Let's begin with a nanobody of 125 residues and its target, an acylphosphatase from Bacteroidota.

Here is the target: MTALQITISGRVQGVGFRYYIFRAAQELRIKGIIKNLPDGKVYIEAEGDPQNIEIFLEKCREGPPLAYVTHIHITECLPSGYNDFRVAYGY

And here is the starting design: EVQLVESGGGLVQPGGSLRLSCAASGFNVRLWAIAWFRQAPGKEREGVSGIRLLDDTIYYADSVKGRFTISSDNAKNTVYLQMNSLRPEDTAVYYCARLVTNDLSTLTPEQVRYWGKGTLVTVSS

Backbone model:
């Protein structure tokens, strides 16, 4: 079990990013949450199998067609025990 | 299982060069922040250089800028430290490390999630 806090910078809000990541999380059995931050970044907490977490990070780097990722900050953390992957609205 | 295995240390004359290798297993070096630390006798471990390939960021400590180059070979899952113009004060055990975060603005031992075993570099005339 690997758990990450991920912050993504770039053109990542208003481009379908959260839906794109939600779909990737479902396919990879990643649990957690994704939300937009007030400063224009996207924040994710993700936990899952170590190999699937690495594939999930690749998805975060790629983003959907209209997105442009300039920076990804990651921090390993203890799992929070999420049962699903959610899209949070607001901040 | 995450493992980091350093190699390439040895005895070298001042002004010489060495290339250190860090072979990683259990994770992709491309996705994480990997750094080199060193520890001279009687001193604390200090950060030397770090690389974050996910967004192409590289860090060098001031004491090694222009002399050391960090790089990676993602196909071999290996990070390298090319050390040129070596000086006696570069004598230390060099450690490969995977960081808990990918912040490379400074490198401290508290940022390390996994340490390698270390490889000794001795620079002496």
């Amino acid at each position: 079990m690997t758990a990450l806090q991920i912050t993504i910078s770039g053109r990542v809000q208003g481009v379908g990013f959260r839906y794109y990541i939600f779909r990737a999380a479902q396919e990879l059995r990643i649990k957690g949450i994704i939300k937009n931050l007030p400063d224009g970044k996207v924040y994710i907490e993700a936990e899952g199998d170590p190999q699937n977490i690495e594939i999930f990070l690749e998805k975060c780097r790629e983003g959907p067609p209209l997105a442009y990722v300039t920076h990804i900050h990651i921090t390993e953390c203890l799992p929070s025990g999420y049962n699903d992957f959610r899209v949070a609205y607001g901040y | 299982e995450v493992q980091l295995v350093e190699s390439g240390g040895g005895l070298v004359q001042p002004g010489g060069s060495l290339r250190l290798s860090c072979a990683a297993s259990g994770f992709n070096v491309r996705l994480w922040a990997i750094a080199w630390f060193r520890q001279a006798p009687g001193k604390e471990r200090e950060g030397v250089s770090g690389i974050r390939l996910l967004d192409d960021t590289i860090y060098y400590a001031d004491s090694v800028k222009g002399r050391f180059t960090i790089s990676s070979d993602n196909a071999k899952n290996t990070v390298y430290l090319q050390m040129n113009s070596l000086r006696p004060e570069d004598t230390a055990v060099y450690y490969c490390a995977r960081l808990v975060t990918n912040d490379l603005s400074t490198l401290t031992p508290e940022q390390v999630r996994y340490w390698g075993k270390g490889t000794l570099v001795t620079v002496s005339s």

Numbering runs sequentially along each chain, not by an antibody scheme. Every structure and effect I describe is computed by modeling the interface, not measured.

The binder sits across a helix and a neighboring strand. From its CDR1, N28 and W32 hydrogen-bond to the target's helical E54, R30 forms a salt bridge with E58, and L31 rests against both glutamates. W32 also reaches the target's L4, I74 and E76. In CDR2, L54 meets the target's R61 and I72, and D55 bonds to H71. CDR3 follows the strand: V100, T101 and N102 bond to its backbone, while R98 and R113 pair with the target's E76.

## Design 1: R113F

With R113F, predicted binding goes down. The binder's R113 lies against the target's E76 and forms a salt bridge with it. Phenylalanine cannot supply that charge, which may be why the model finds no reliable placement. We keep the starting design.

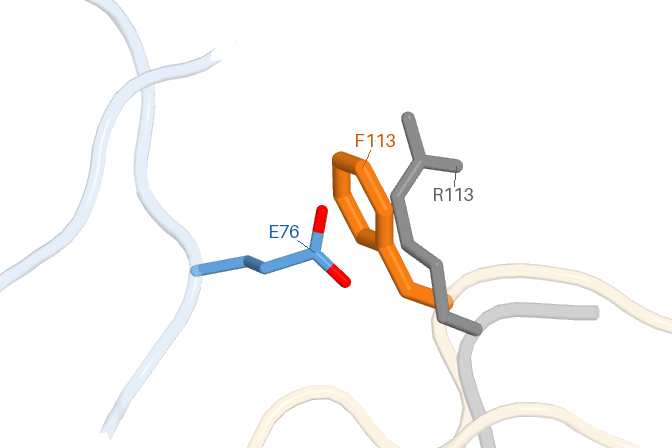
R113F beside the target's E76, with the old side chain gray, the new one orange and target residues blue. Here and below, any dashes link polar atoms that lie close in one sampled model; some don't hold up in repeat predictions, and the text doesn't count them.

## Design 2: L31K+L54E

When we model L31K+L54E, the complex is greatly destabilized, and its arrangement becomes uncertain. The binder's L31 leans on the target's E54 and E58, and its L54 on R61 and I72. The new charges look complementary, but both leucines may be needed for nonpolar contact. We cannot separate their effects.

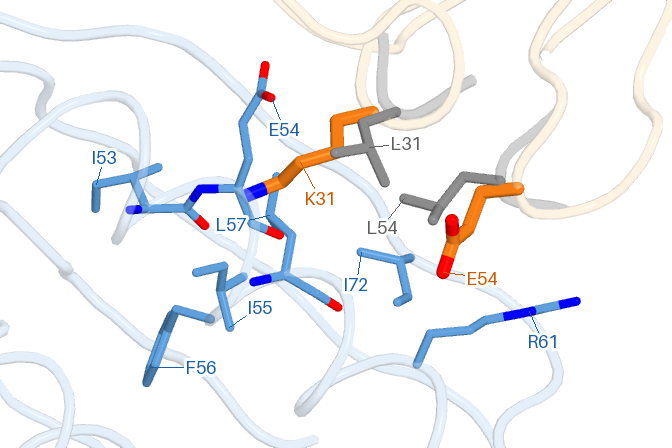
L31K+L54E laid onto the earlier pose, near target residues including E54, L57, R61 and I72.

## Design 3: F27R

Predicted binding after F27R is much weaker, with no dependable docking. The binder's F27 only grazes the target's E54, so contacts explain little. Phenylalanine here commonly anchors CDR1 to the nanobody core, a job arginine would do poorly.

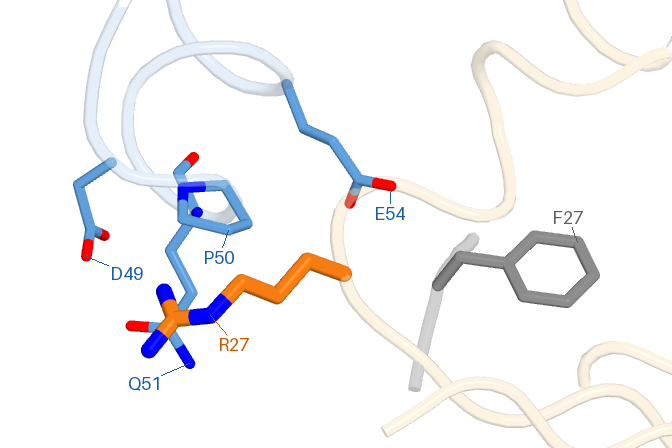
F27R laid onto the earlier pose, near the target's D49, P50, Q51 and E54.

## Design 4: N102L+R113K

N102L+R113K leaves us with a much weaker predicted binder that the model cannot place securely. Leucine lacks the amide with which the binder's N102 bonds to the backbone of the target's I72 and I74. Lysine keeps R113's charge but may meet the target's E76 less well. Either could matter.

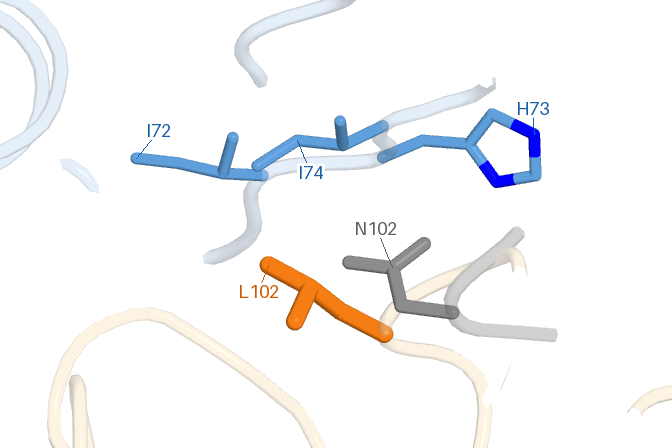
N102L beside the target's I72, H73 and I74.

## Design 5: W32V+V100H

The W32V+V100H variant falls far short of the best design so far in predicted binding, and its pose is unresolved. Valine probably cannot span the target's L4, I74 and E76 as W32 does, and its side chain cannot hydrogen-bond to E54. Histidine might also disturb the binder's backbone pairing with the target's E76.

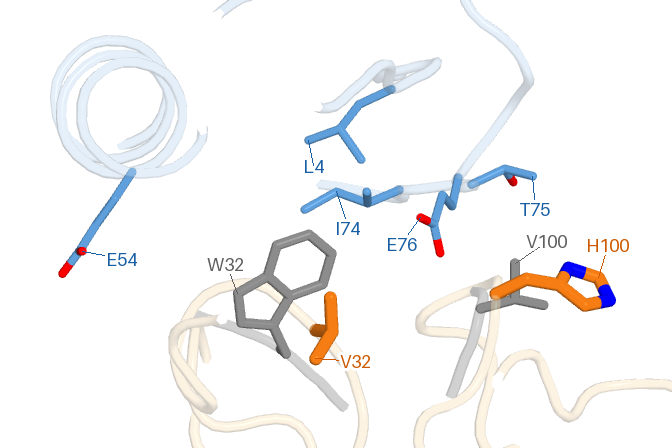
W32V+V100H among the target's L4, E54, I74, T75 and E76.

## Design 6: L31R

With L31R, expected binding drops sharply, and no trustworthy complex emerges. The binder's L31 lies against the target's E54 and E58, so arginine seems a natural partner. But glutamates have nonpolar stems too, and I infer that this position prefers covering them to pairing with their charges.

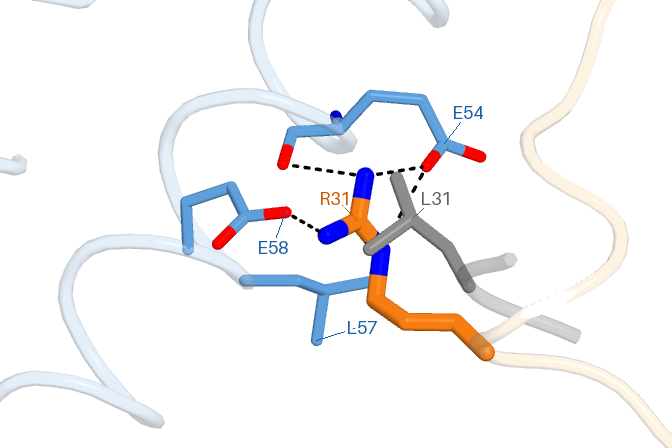
L31R beside the target's E54, L57 and E58.

## Design 7: L54W

Modeling L54W gives a greatly stabilized complex. Like leucine, the binder's new tryptophan rests against the target's R61 and I72, although the backbone hydrogen bond to R61 disappears. The broad ring may cover this patch more fully. We carry L54W forward.

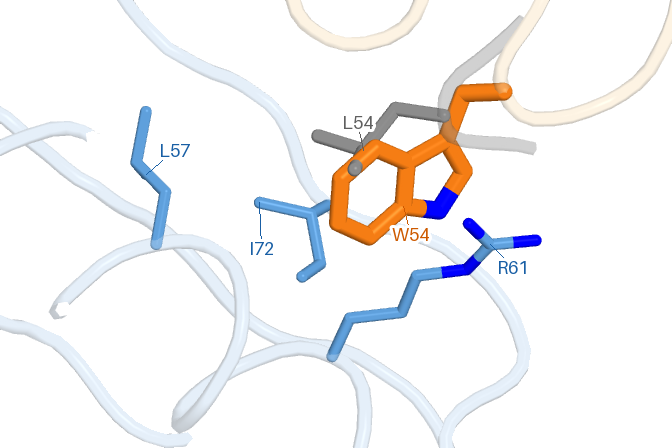
L54W beside the target's L57, R61 and I72.

## Design 8: D55E+N102M

After D55E+N102M, predicted binding is much weaker. The binder's D55 hardly reaches the target's H71, whereas glutamate bonds to it and to the I72 backbone. Methionine keeps backbone pairing with the target's I74 but loses N102's side-chain bonds to the strand. The binder's N28 also loses a bond to the target's E54, and L31 leaves E58. The losses apparently outweigh the gains.

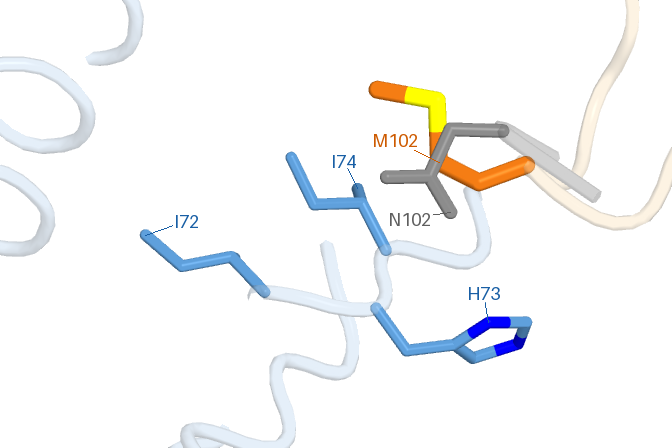
N102M beside the target's I72, H73 and I74.

## Design 9: R52A+W54I

R52A+W54I makes for a stronger predicted binder. The binder's R52 only brushes the target's H71, and alanine makes no lasting contact. Isoleucine keeps the contact with the target's I72 and regains the backbone bond to R61, while the binder's D55 now bonds to H71. Removing bulk may let CDR2 settle closer, though neither substitution can take the credit alone. We keep both.

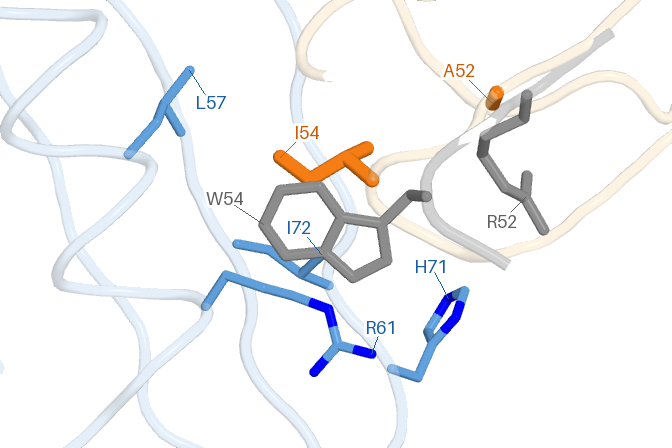
R52A+W54I near the target's L57, R61, H71 and I72.

## Design 10: T101N+N102M

In predicted binding, T101N+N102M underperforms the best design so far. The binder's T101 bonds to the target's H73 and I74 backbone, whereas asparagine simply touches T75. Methionine lies along the target's I72 through I74 without N102's hydrogen bonds. Surface contact seems a poor exchange for bonds to this strand.

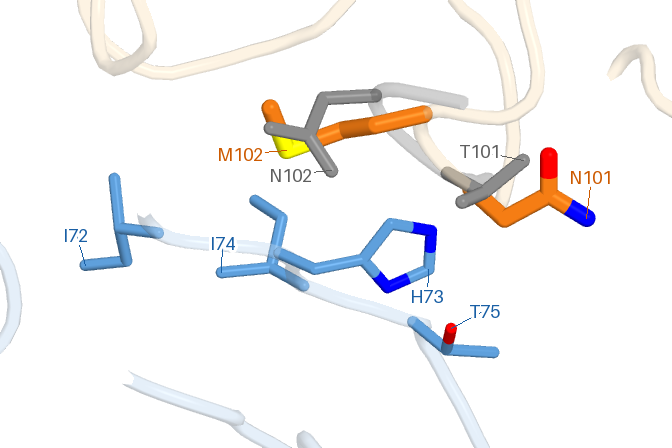
T101N+N102M along the target's I72, H73, I74 and T75.

## Design 11: W32N+I54Y

Computed binding with W32N+I54Y falls steeply, leaving the pose in doubt. Asparagine offers little to replace the binder's W32 ring against the target's L4 and I74. Tyrosine changes the contact at the target's I72, but tryptophan suits that spot in an earlier design, so I suspect the loss of W32 more.

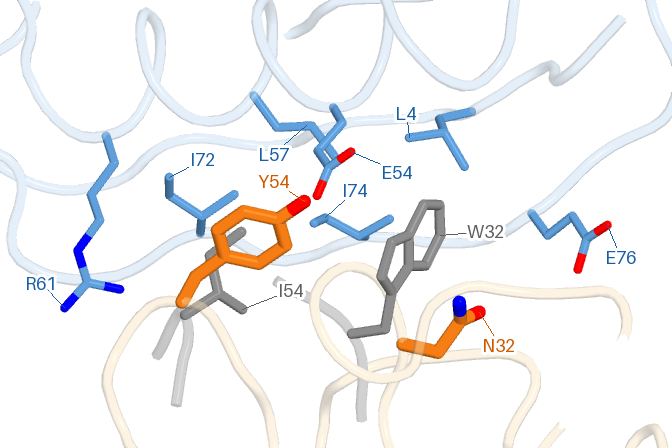
W32N+I54Y among target residues including L4, E54, R61, I72 and I74.

## Design 12: L31F

The modeled complex is essentially unaffected by L31F. The binder's phenylalanine keeps leucine's contacts with the target's E54 and E58 and adds L57. That fits a preference for nonpolar side chains, but the extra reach brings no clear benefit, so leucine stays.

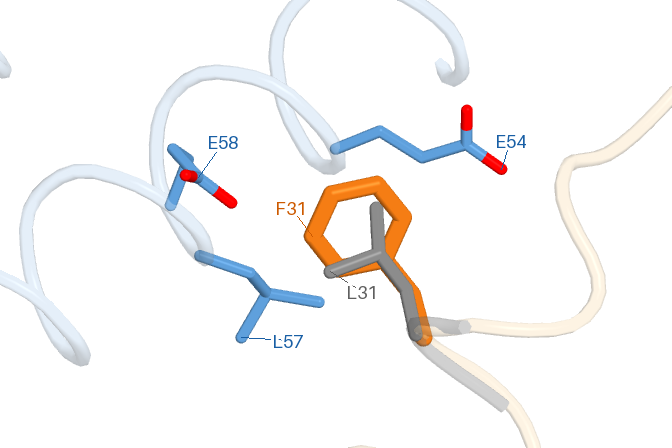
L31F against the target's E54, L57 and E58.

## Design 13: N102I

Expected binding after N102I is far weaker, with no convincing placement. Here the binder's N102 changes alone. Isoleucine's side chain cannot bond to the backbone of the target's I72 and I74, which suggests that the amide is central to holding this strand.

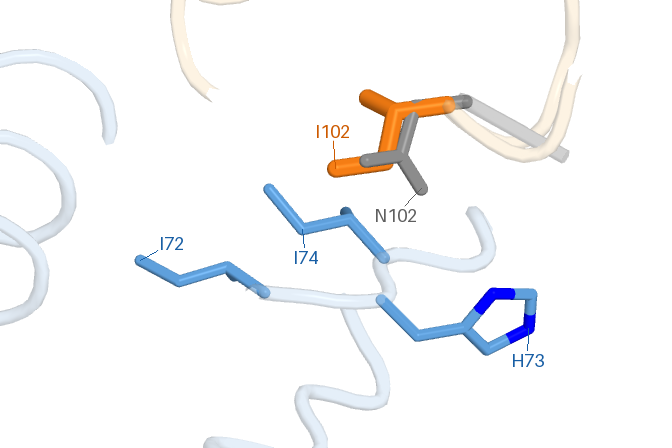
N102I beside the target's I72, H73 and I74.

## Design 14: F27Y+T101Y

F27Y+T101Y gives a much poorer predicted binder. At binder position 27, either ring only skims the target's E54. At 101, tyrosine lies against the target's H73 and T75 but gives up threonine's hydrogen bonds. Elsewhere, the binder's N28 loses side-chain contact with the target's E54, and W32 leaves E76, so both loops seem disturbed.

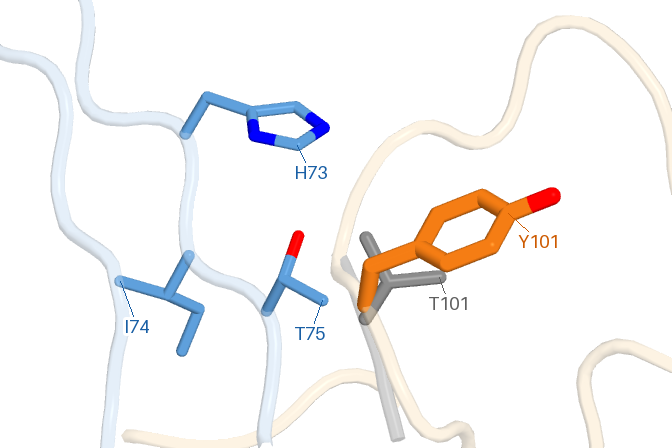
T101Y beside the target's H73, I74 and T75.

## Design 15: F27Y

F27Y alone trails the best design so far in predicted binding. The ring remains at the margin, yet the binder's N28 again loses its side-chain hold on the target's E54. Perhaps the added hydroxyl shifts CDR1. The decline is smaller than with the pair, suggesting that T101Y carries its own cost.

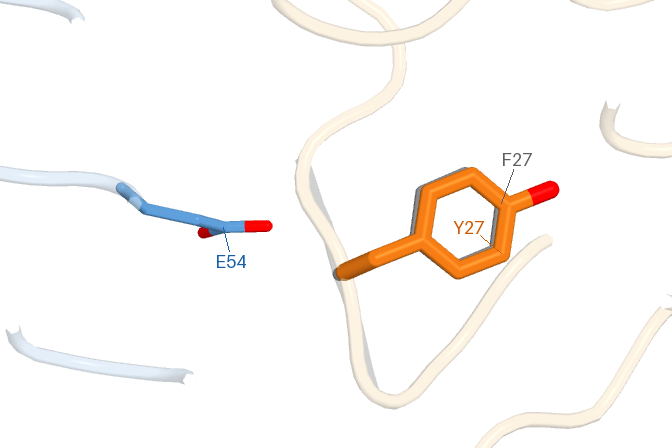
F27Y near the target's E54.

## Design 16: D55N

With D55N, predicted binding goes up. The binder's asparagine still touches the target's H71 and bonds to the I72 backbone, but loses aspartate's bond to H71. The binder's I54 gains contact with the target's R61, while W32 leaves I74. These contacts don't clearly explain the gain, though a neutral amide may be easier to bury than a charge. We carry D55N forward.

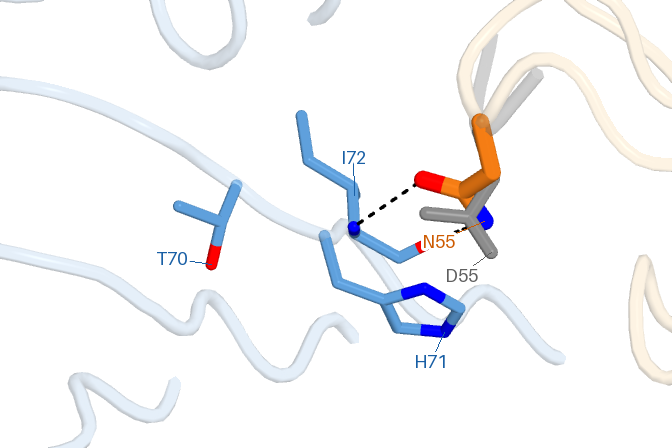
D55N beside the target's T70, H71 and I72.

## Design 17: F27K

When F27K is modeled, the complex is strongly destabilized and has no settled arrangement. The binder's F27 has almost no contact with the target's E54 to lose. As with arginine, I suspect that a charged chain fails to support CDR1.

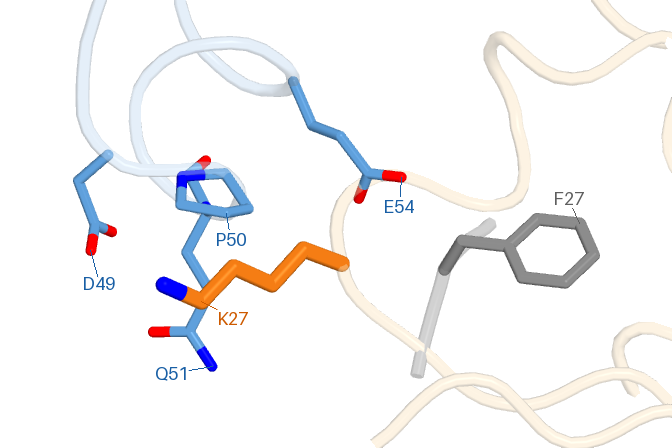
F27K laid onto the earlier pose, near the target's D49, P50, Q51 and E54.

## Design 18: N102R

Predicted binding after N102R is much weaker, and the docking is unreliable. Arginine can donate hydrogen bonds, but it is probably too long to reproduce the fit of the binder's N102 against the target's I72 and I74 backbone. Polarity alone seems insufficient.

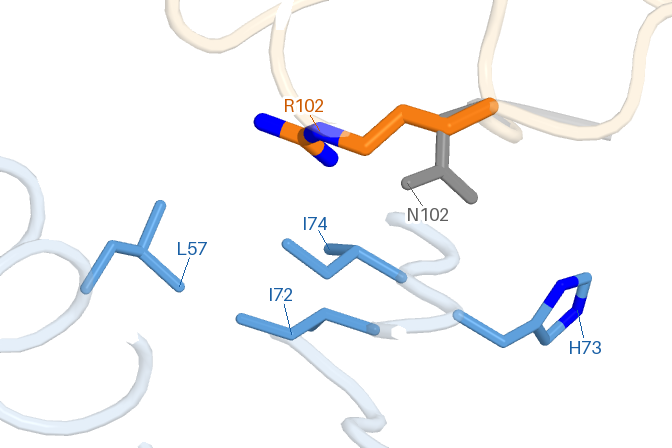
N102R near the target's L57, I72, H73 and I74.

## Design 19: N28R+D103T

N28R+D103T leaves an about equally good predicted binder. The binder's arginine keeps the backbone bond and contact with the target's E54, but loses N28's side-chain bond. Threonine bonds to the target's H73, which D103 scarcely reaches. The binder's T101 gains a bond to the target's T75, while W32 leaves L57. These changes may cancel, and we keep neither substitution.

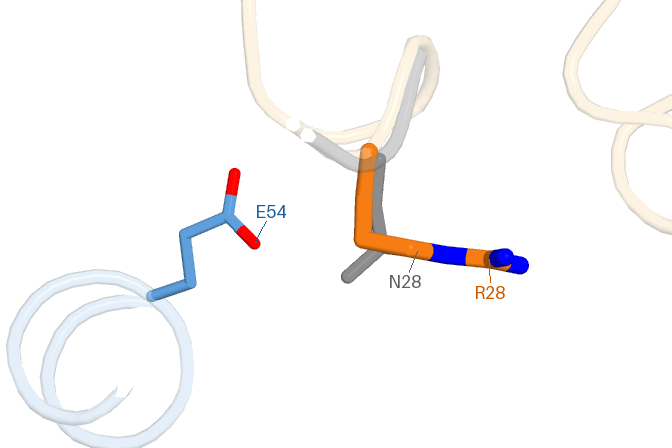
N28R beside the target's E54.

## The overall best design

Our best is design 16, which carries R52A+L54I+D55N, all in CDR2. It has a confidently modeled interface and is predicted to bind far better than the start.

Its sequence is: EVQLVESGGGLVQPGGSLRLSCAASGFNVRLWAIAWFRQAPGKEREGVSGIALINDTIYYADSVKGRFTISSDNAKNTVYLQMNSLRPEDTAVYYCARLVTNDLSTLTPEQVRYWGKGTLVTVSS

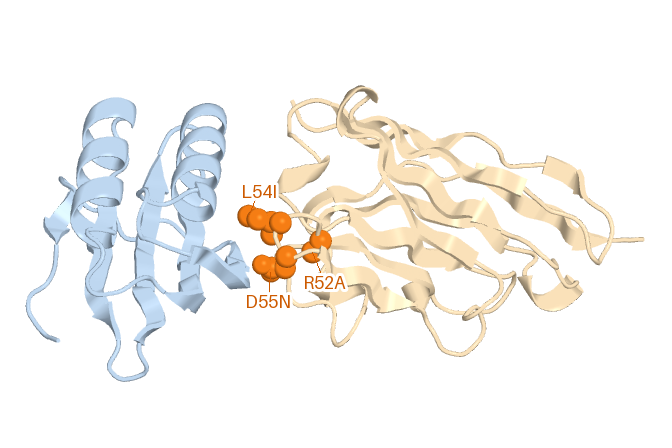
The whole final complex, with the target pale blue, the binder pale orange and side chains that differ from the start as orange spheres.

So what does this target want? Along its strand, the predictions favor short hydrogen-bonding side chains: the binder's T101 and especially N102, whose every replacement comes with weaker predicted binding. For the target's E76, they favor keeping R113, which shares that partner with R98.

Along the helix, they favor W32 and a nonpolar leucine or phenylalanine at binder position 31, with N28 and R30 supplying polar contacts to the target's E54 and E58. F27 appears to matter as support for the loop. Near the target's R61, H71 and I72, they favor a hydrophobic residue at binder position 54, best as isoleucine together with A52, and neutral asparagine at 55.

The predictions argue against positive charges at binder positions 27 and 31, despite the acidic helix nearby. They also argue against designs that shrink W32 or trade the strand's hydrogen bonds for bulk.